# Exploring a minibinder for an Enterococcus PTS EIIB protein

The target is the PTS EIIB type-3 domain-containing protein from Enterococcus devriesei.

Target sequence: MKTITYIYSVNARGTILKSSGSGILWNRAKNFQTELIKAFAPDWQVSFISLDTFTNSVPESDVIVFNEMDTPYIPKVIQTKALPISYVEIAKTDIAGIKQRVEAFYQAQ

Starting binder sequence: SREEIERMVRRYQERFEEIERNESEEEAPAYIYMVALRLEEQFGEEEAREIAELVTNERMRRILRDLIDGDTTIEELLDALQ

This is the structural model for those sequences.
Amino acid sequence: MKTITYIYSVNARGTILKSSGSGILWNRAKNFQTELIKAFAPDWQVSFISLDTFTNSVPESDVIVFNEMDTPYIPKVIQTKALPISYVEIAKTDIAGIKQRVEAFYQAQ
Amino acid sequence: SREEIERMVRRYQERFEEIERNESEEEAPAYIYMVALRLEEQFGEEEAREIAELVTNERMRRILRDLIDGDTTIEELLDALQ
């Protein structure tokens, strides 16, 4: 079983207090995560995390993916091992395209 | 804090204006959608709506408001490009 860590958000400097998400777009994002898990199963196990930039550990999964929006905040040690997913891919819910890119990225390692 | 929120909004607006200059038609609405989603995730629907009003770029502010209120969808914004 192969593993993916999906960094869905980055908490830079620890300065923004999180609250419970709500609203139409947050619900759409939860549906996106569910569909991503379904599309990768059973060969891949997907874990979703919020990365705290005060923590220096590198996720120990076979593939790391992150939202392109977060590129400036992702530590370089993680970026060298990770695949950025574009806002367009996410907005279009191009799950098949994302899966193809992850598999190509994995094979090239 | 209010100052941190205002700094965040300025960063988002500056990035959006940079994307617009690059003339990427799909990238601009996709980016605004991601900003709206981040606001809802971090602050919830009601506060996200209030924070969106801090954006001074008229088009960005209007699209954020419409997305958060459900008056438009990302699908409608992308379909309008075709």

All structures and binding effects described here are inferred by computation, not observed in experiments.

## Y33S+M34R+V35K

What happens when three neighbors in the binder's helix 2 become polar or charged?

Prediction: The mutant is computed to be highly unfavorable, so the starting design remains the baseline. Originally, Y33 rests against target L25, R28 and A91, while M34 meets target M69, Y87 and I90. V35 only grazes the target. The mutant cannot be placed reliably, perhaps because serine and arginine suit this largely nonpolar surface poorly.

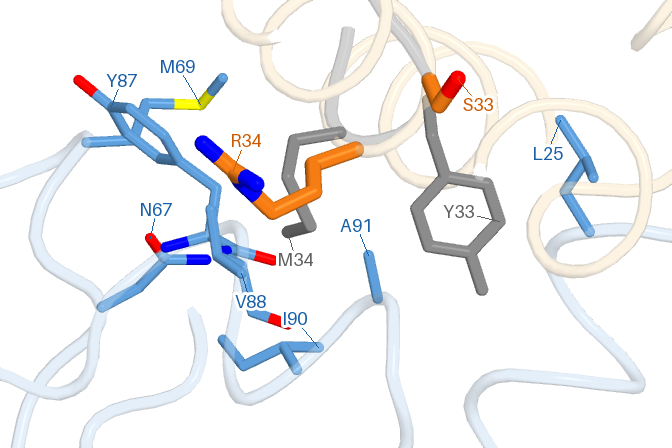
M34R and Y33S overlaid on the baseline pose near target L25, M69 and Y87, with old side chains gray, new ones orange and target residues blue. Here and below, any dashes link polar atoms that lie close in one sampled model; some don't hold up in repeat predictions, and the text doesn't count them.

## N57D

Does a negative charge in a binder loop matter?

Prediction: Binding is predicted to stay about the same. Neither asparagine nor aspartate keeps a contact with the target here, and the substitution is not carried forward.

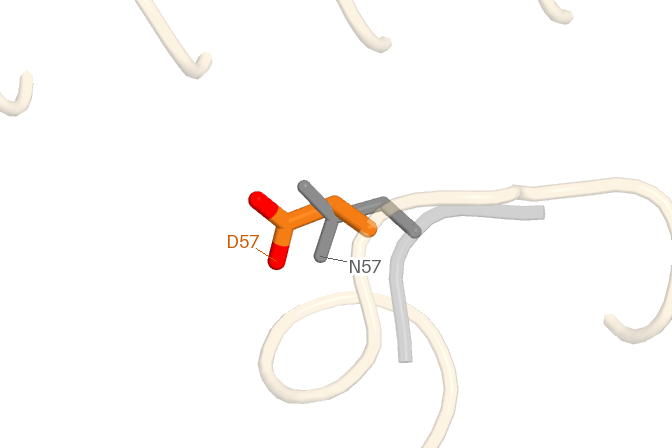
N57D, with no target residue near enough to draw.

## E4L+G44A+I74K

What about leucine in helix 1, alanine in a loop and lysine in helix 5?

Prediction: This combination is predicted to impair binding and is dropped. Binder position 4 moves from target T15 to G14, position 44 stays marginal, and K74 adds hydrogen bonds to target A91 and T93. Those gains may be outweighed elsewhere, as binder Y33 loses its hydrogen bond to target R28 and binder E45 its backbone pairing with target S22.

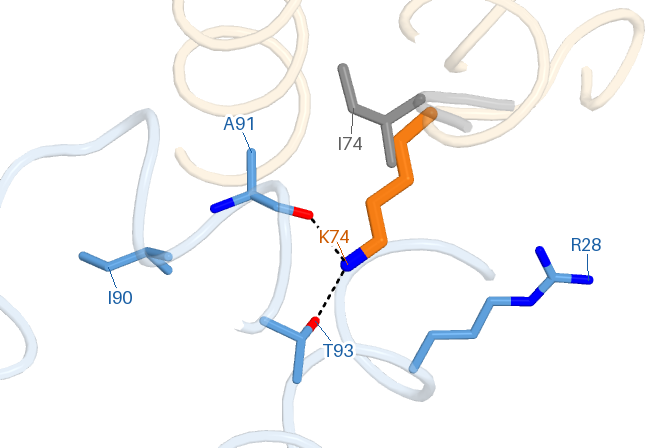
I74K beside target R28, I90, A91 and T93.

## E26Q+E41Q+I68P

How does the binder respond to neutralizing two helix 2 glutamates and putting proline in helix 4?

Prediction: The computed effect is strongly unfavorable, and the baseline stands. The salt bridge from binder E26 to target K92 becomes a hydrogen bond, while Q41 keeps target W26 but loses Y8. Proline may also distort its helix, so the lost charges cannot be singled out.

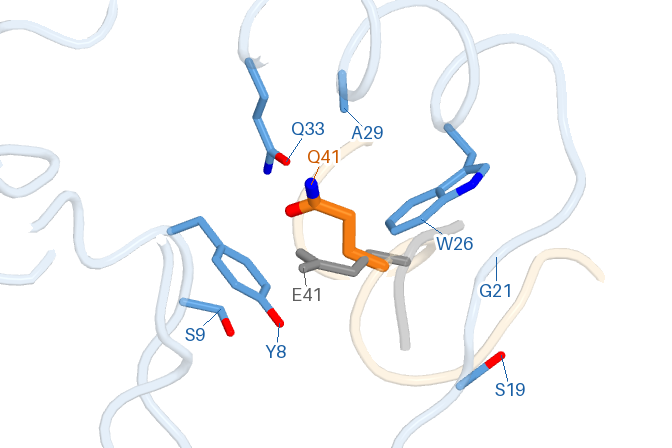
E41Q among target residues including Y8, S9 and W26.

## E23R+Y31F+Q42D

What follows from reversing a charge in helix 1 while removing a hydroxyl and adding an acid in helix 2?

Prediction: The mutant is predicted to improve binding and becomes the baseline. Where E23 had no lasting contact, R23 forms a salt bridge with target E68. D42 pairs with target K18 and retains a backbone link to target S19. F31 lies against target M69 and Y87, just as tyrosine did. The new charge pairs are a plausible explanation, though neither is tested alone.

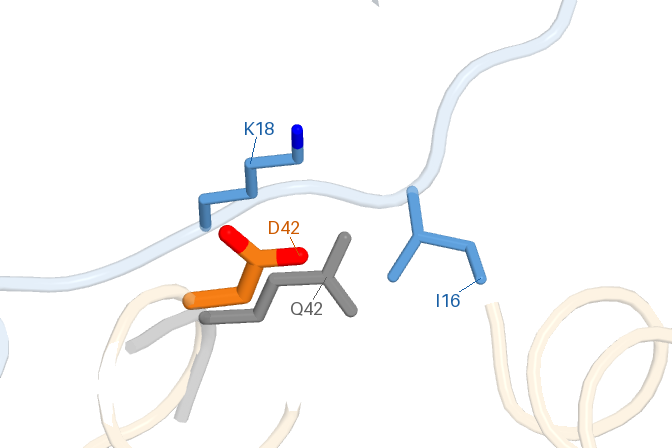
Q42D with target I16 and K18.

## I19A

Can an isoleucine in helix 1 be trimmed to alanine?

Prediction: Trimming it is computed to be unfavorable, so I19 stays. It only brushes target Y87, but with alanine there, binder R15 also stops packing against target M69 and P72, and binder E27 leaves target Y87. The larger side chain may help position its neighbors.

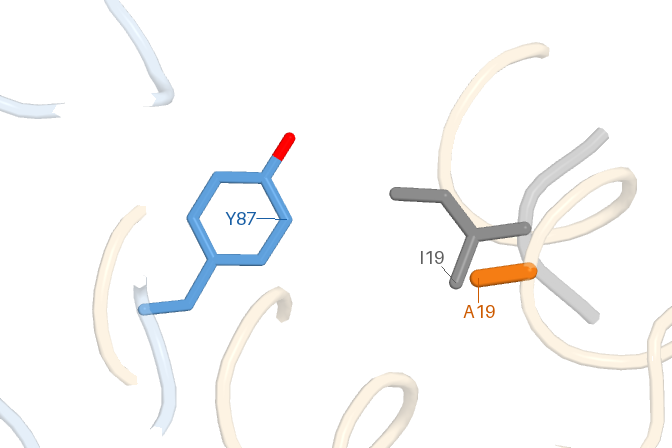
I19A next to target Y87.

## I5L+F43L+E75D

Do conservative substitutions in helices 1, 2 and 5 make a difference?

Prediction: Together they are predicted to impair binding, and none is kept. Binder F43 lies against target I16 and hydrogen bonds through its backbone to target S19, whereas L43 merely skims target K18. L5 loses a faint contact with target I16, and D75 preserves the salt bridge to target R28. Losing the aromatic ring seems the likeliest cost.

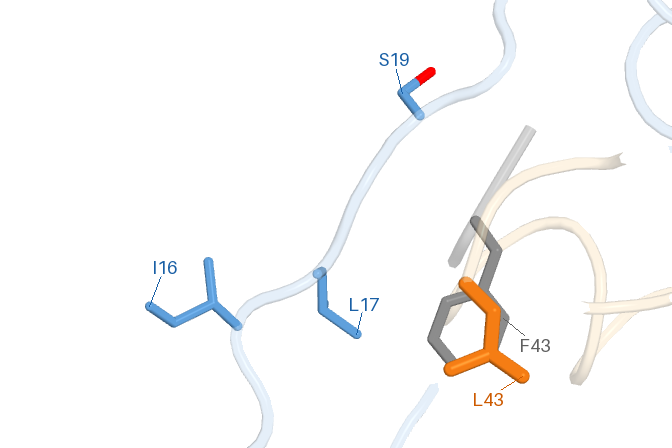
F43L near target I16, L17 and S19.

## A36Y+R38N+D42Y

What if helix 2 receives two tyrosines and an asparagine?

Prediction: Binding is predicted to be greatly impaired, leaving the baseline unchanged. Binder R38 forms a salt bridge with target D70 and a hydrogen bond to the backbone of target Y8. In a shifted pose, N38 bonds to target S20 and G21 instead. Y42 trades the salt bridge with target K18 for packing against target I16 and L17, and Y36 finds no stable partner. The new contacts apparently cannot replace the charge pairs.

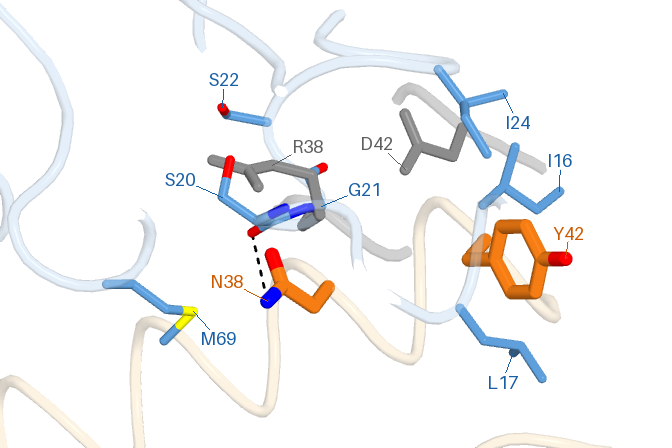
R38N and D42Y with target residues including I16, L17, S20 and G21.

## I19A+R23V+E26D

How do shorter side chains in helices 1 and 2 fare?

Prediction: This set is computed to be unfavorable and is discarded. V23 cannot maintain the salt bridge to target E68, although D26 still reaches target V88 and K92. Because I19A is unfavorable by itself, the cost of losing R23 remains uncertain.

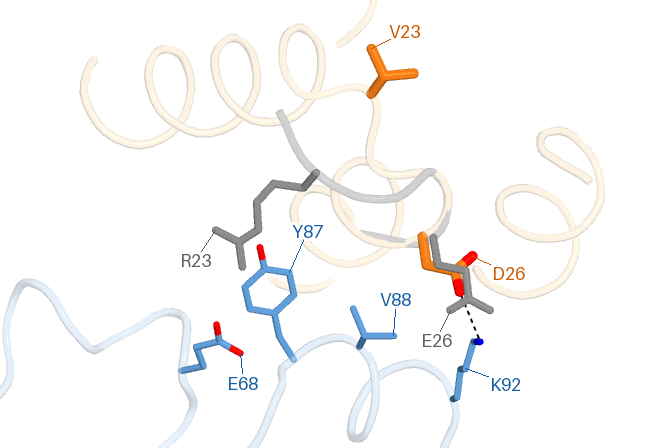
E26D and R23V alongside target E68, Y87, V88 and K92.

## R38F

Can an aromatic ring stand in for the arginine in helix 2?

Prediction: This substitution alone is predicted to impair binding severely, so R38 is retained. F38 settles against target S20, G21 and M69 as the pose shifts, giving up the bonds to target D70 and Y8. Bulk seems insufficient at a site that suits arginine's positive charge and hydrogen bond donors.

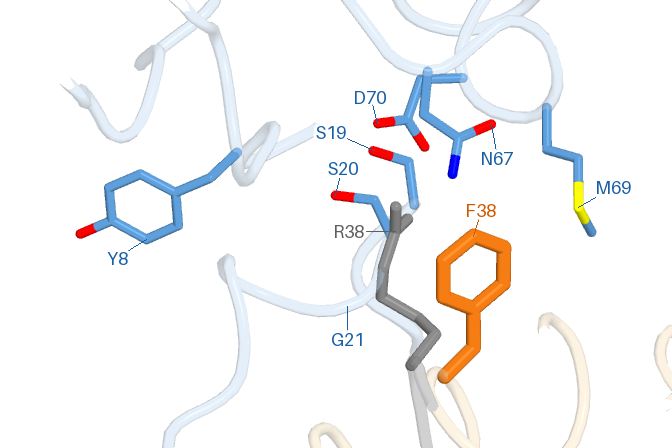
R38F surrounded by target residues including Y8, S20, M69 and D70.

## E41A

What does reducing a helix 2 glutamate to alanine do?

Prediction: The change is computed to be unfavorable and is not adopted. A41 still touches target W26 but no longer reaches Y8, and binder R15 loses its hold on target M69 and P72. The earlier glutamine mutant also lost target Y8, suggesting that glutamate fits this spot better than either replacement.

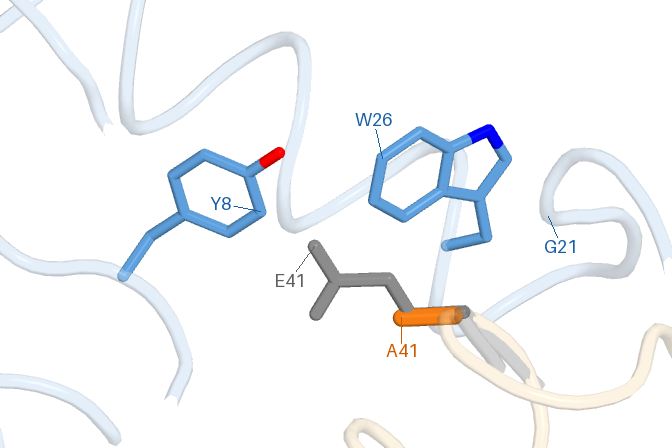
E41A with target Y8, G21 and W26.

## R11L

Does it matter if an arginine in helix 1 becomes leucine?

Prediction: The computed effect is roughly neutral, and the baseline keeps R11. Leucine gives up the hydrogen bond to target Y73 and makes no stable contact of its own, so that bond appears dispensable.

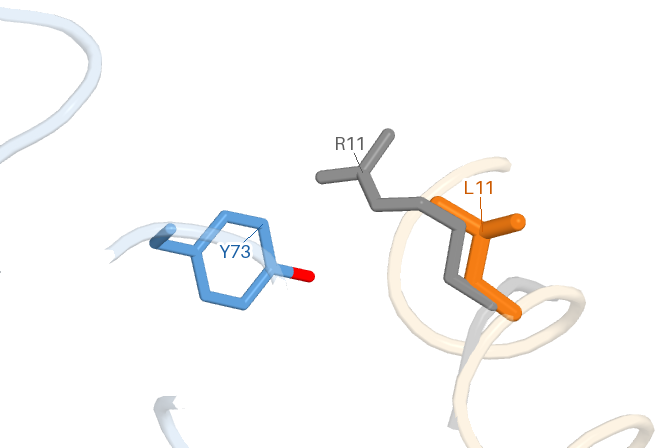
R11L beside target Y73.

## E26L+R38A+E40K

What comes of removing two charges from helix 2 and reversing another?

Prediction: The mutant is predicted to impair binding sharply and is set aside. The binder adopts a different pose, without its salt bridges to target K92 and D70. Binder E40 had accepted hydrogen bonds from the backbone of target I24, L25 and W26, at the start of a helix where an acid is well suited. K40 has no lasting contact at all.

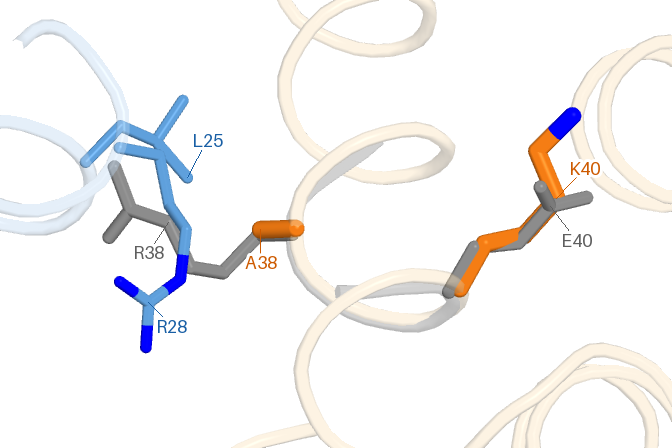
E40K and R38A near target L25 and R28, with the old binder overlaid on the new pose.

## R11V+E40I+I74E

How about branched nonpolar residues in helices 1 and 2, plus an acid in helix 5?

Prediction: These are computed to be very unfavorable together, and the baseline holds. I40 touches target W26 but cannot reproduce glutamate's hydrogen bonds. V11 loses target Y73, while E74 gains a salt bridge to target R28. Since R11L was tolerated, suspicion falls mainly on E40I, although losing I74's packing against target A91 may contribute.

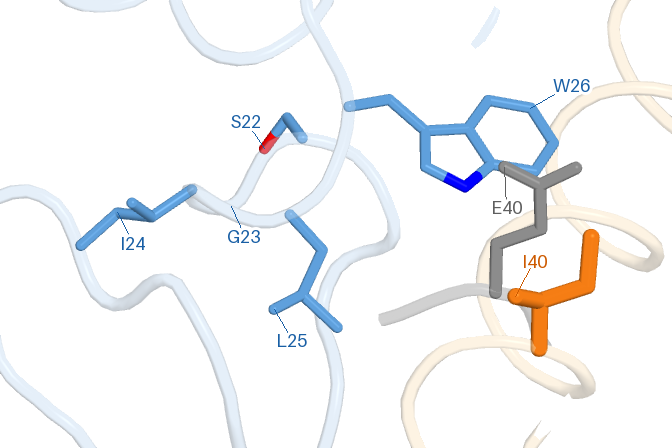
E40I against target S22, G23, I24, L25 and W26.

## P29V

What happens when the proline in helix 2 becomes valine?

Prediction: Valine is predicted to improve binding, and this mutant becomes the baseline. Neither residue steadily touches the target, so direct contacts do not explain the result. Binder E27 is no longer close to the like-charged target E68, but that also happens in unfavorable mutants. Restoring a backbone hydrogen bond donor may help the helix settle.

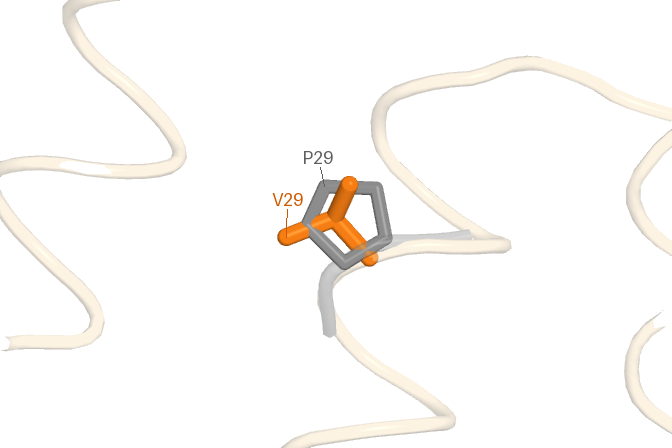
P29V, with no target residue within drawing range.

## E4A+M34A+M60F

What is the effect of alanines in helices 1 and 2 with phenylalanine in helix 4?

Prediction: The combination is computed to be favorable, and all three substitutions join the baseline. A4 keeps contact with target I16, and position 60 remains off the interface. A34 retains target Y87 but gives up M69, I90 and A91. Meanwhile, binder Y33 reaches target I90, and binder D42 gains a hydrogen bond to target S9. A smaller residue at 34 may let the helix seat better, though no mutant isolates it.

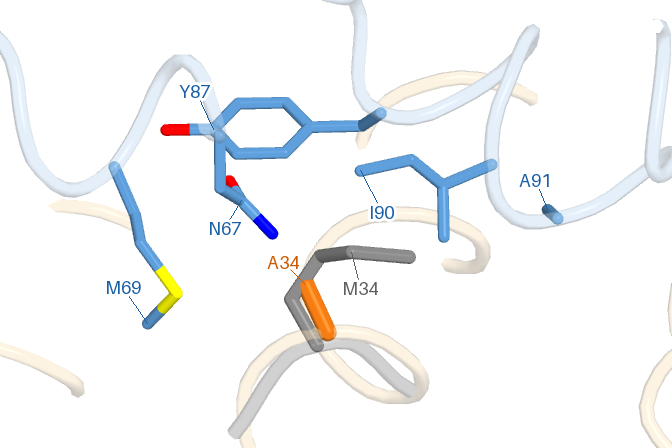
M34A facing target N67, M69, Y87, I90 and A91.

## R15D+I19L+L37D

How do aspartates in helices 1 and 2 fare alongside an isoleucine-to-leucine swap?

Prediction: The mutant is predicted to impair binding greatly and is not kept. In the baseline, R15 pairs with target E68, I19 rests on target Y87, and L37 meets target L25. No reliable pose emerges for the mutant. Plausibly, D15 repels target E68 and D37 puts a charge against a nonpolar patch.

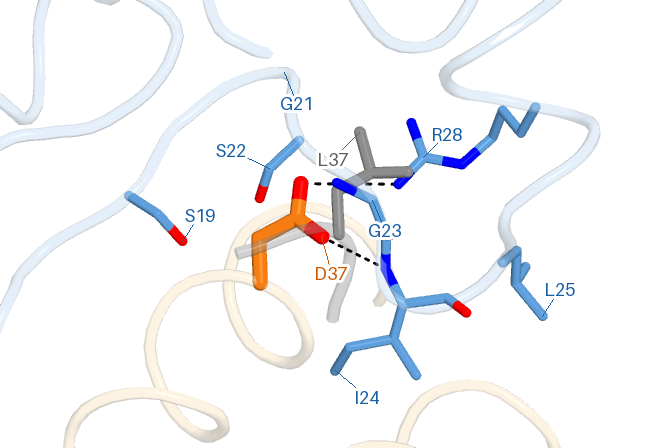
L37D near target residues including I24, L25 and R28.

## The resulting design

The best design carries E4A+E23R+P29V+Y31F+M34A+Q42D+M60F. It is predicted to bind far better than the starting design, with a confidently modelled interface.

Final binder sequence: SREAIERMVRRYQERFEEIERNRSEEEAVAFIYAVALRLEEDFGEEEAREIAELVTNERFRRILRDLIDGDTTIEELLDALQ

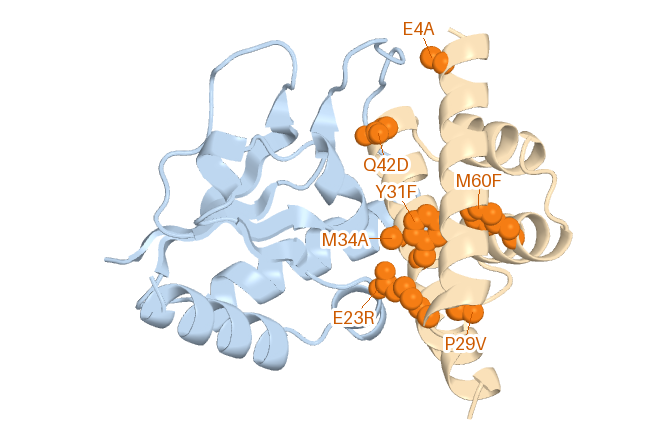
The whole final complex, with the target pale blue, the binder pale orange and side chains that differ from the start as orange spheres.

## What this target wants from a binder

The predictions favor well-placed charges along binder helix 2. The clearest case is R38, which pairs with target D70. Every mutant replacing it is computed to be strongly unfavorable. Binder E40 caps the target helix at I24 to W26, binder E41 meets target Y8 and K30, and binder D42 pairs with target K18. Further out, the favored design offers R15 and R23 to target E68, and an acid at position 26 to target K92.

Nonpolar packing supports these pairs. The models favor keeping binder I19 by target Y87, binder L37 by target L25, and aromatic rings at binder positions 33 and 43, by target A91 and I16 respectively. Position 34 can be as small as alanine, and valine is preferred to proline at 29. Of all these preferences, only those at 19, 29, 38 and 41 rest on single substitutions.

The predictions argue against trading the charges at binder positions 38 and 40 for nonpolar bulk and, more tentatively, against placing charges at 34 or 37 or a proline in helix 4.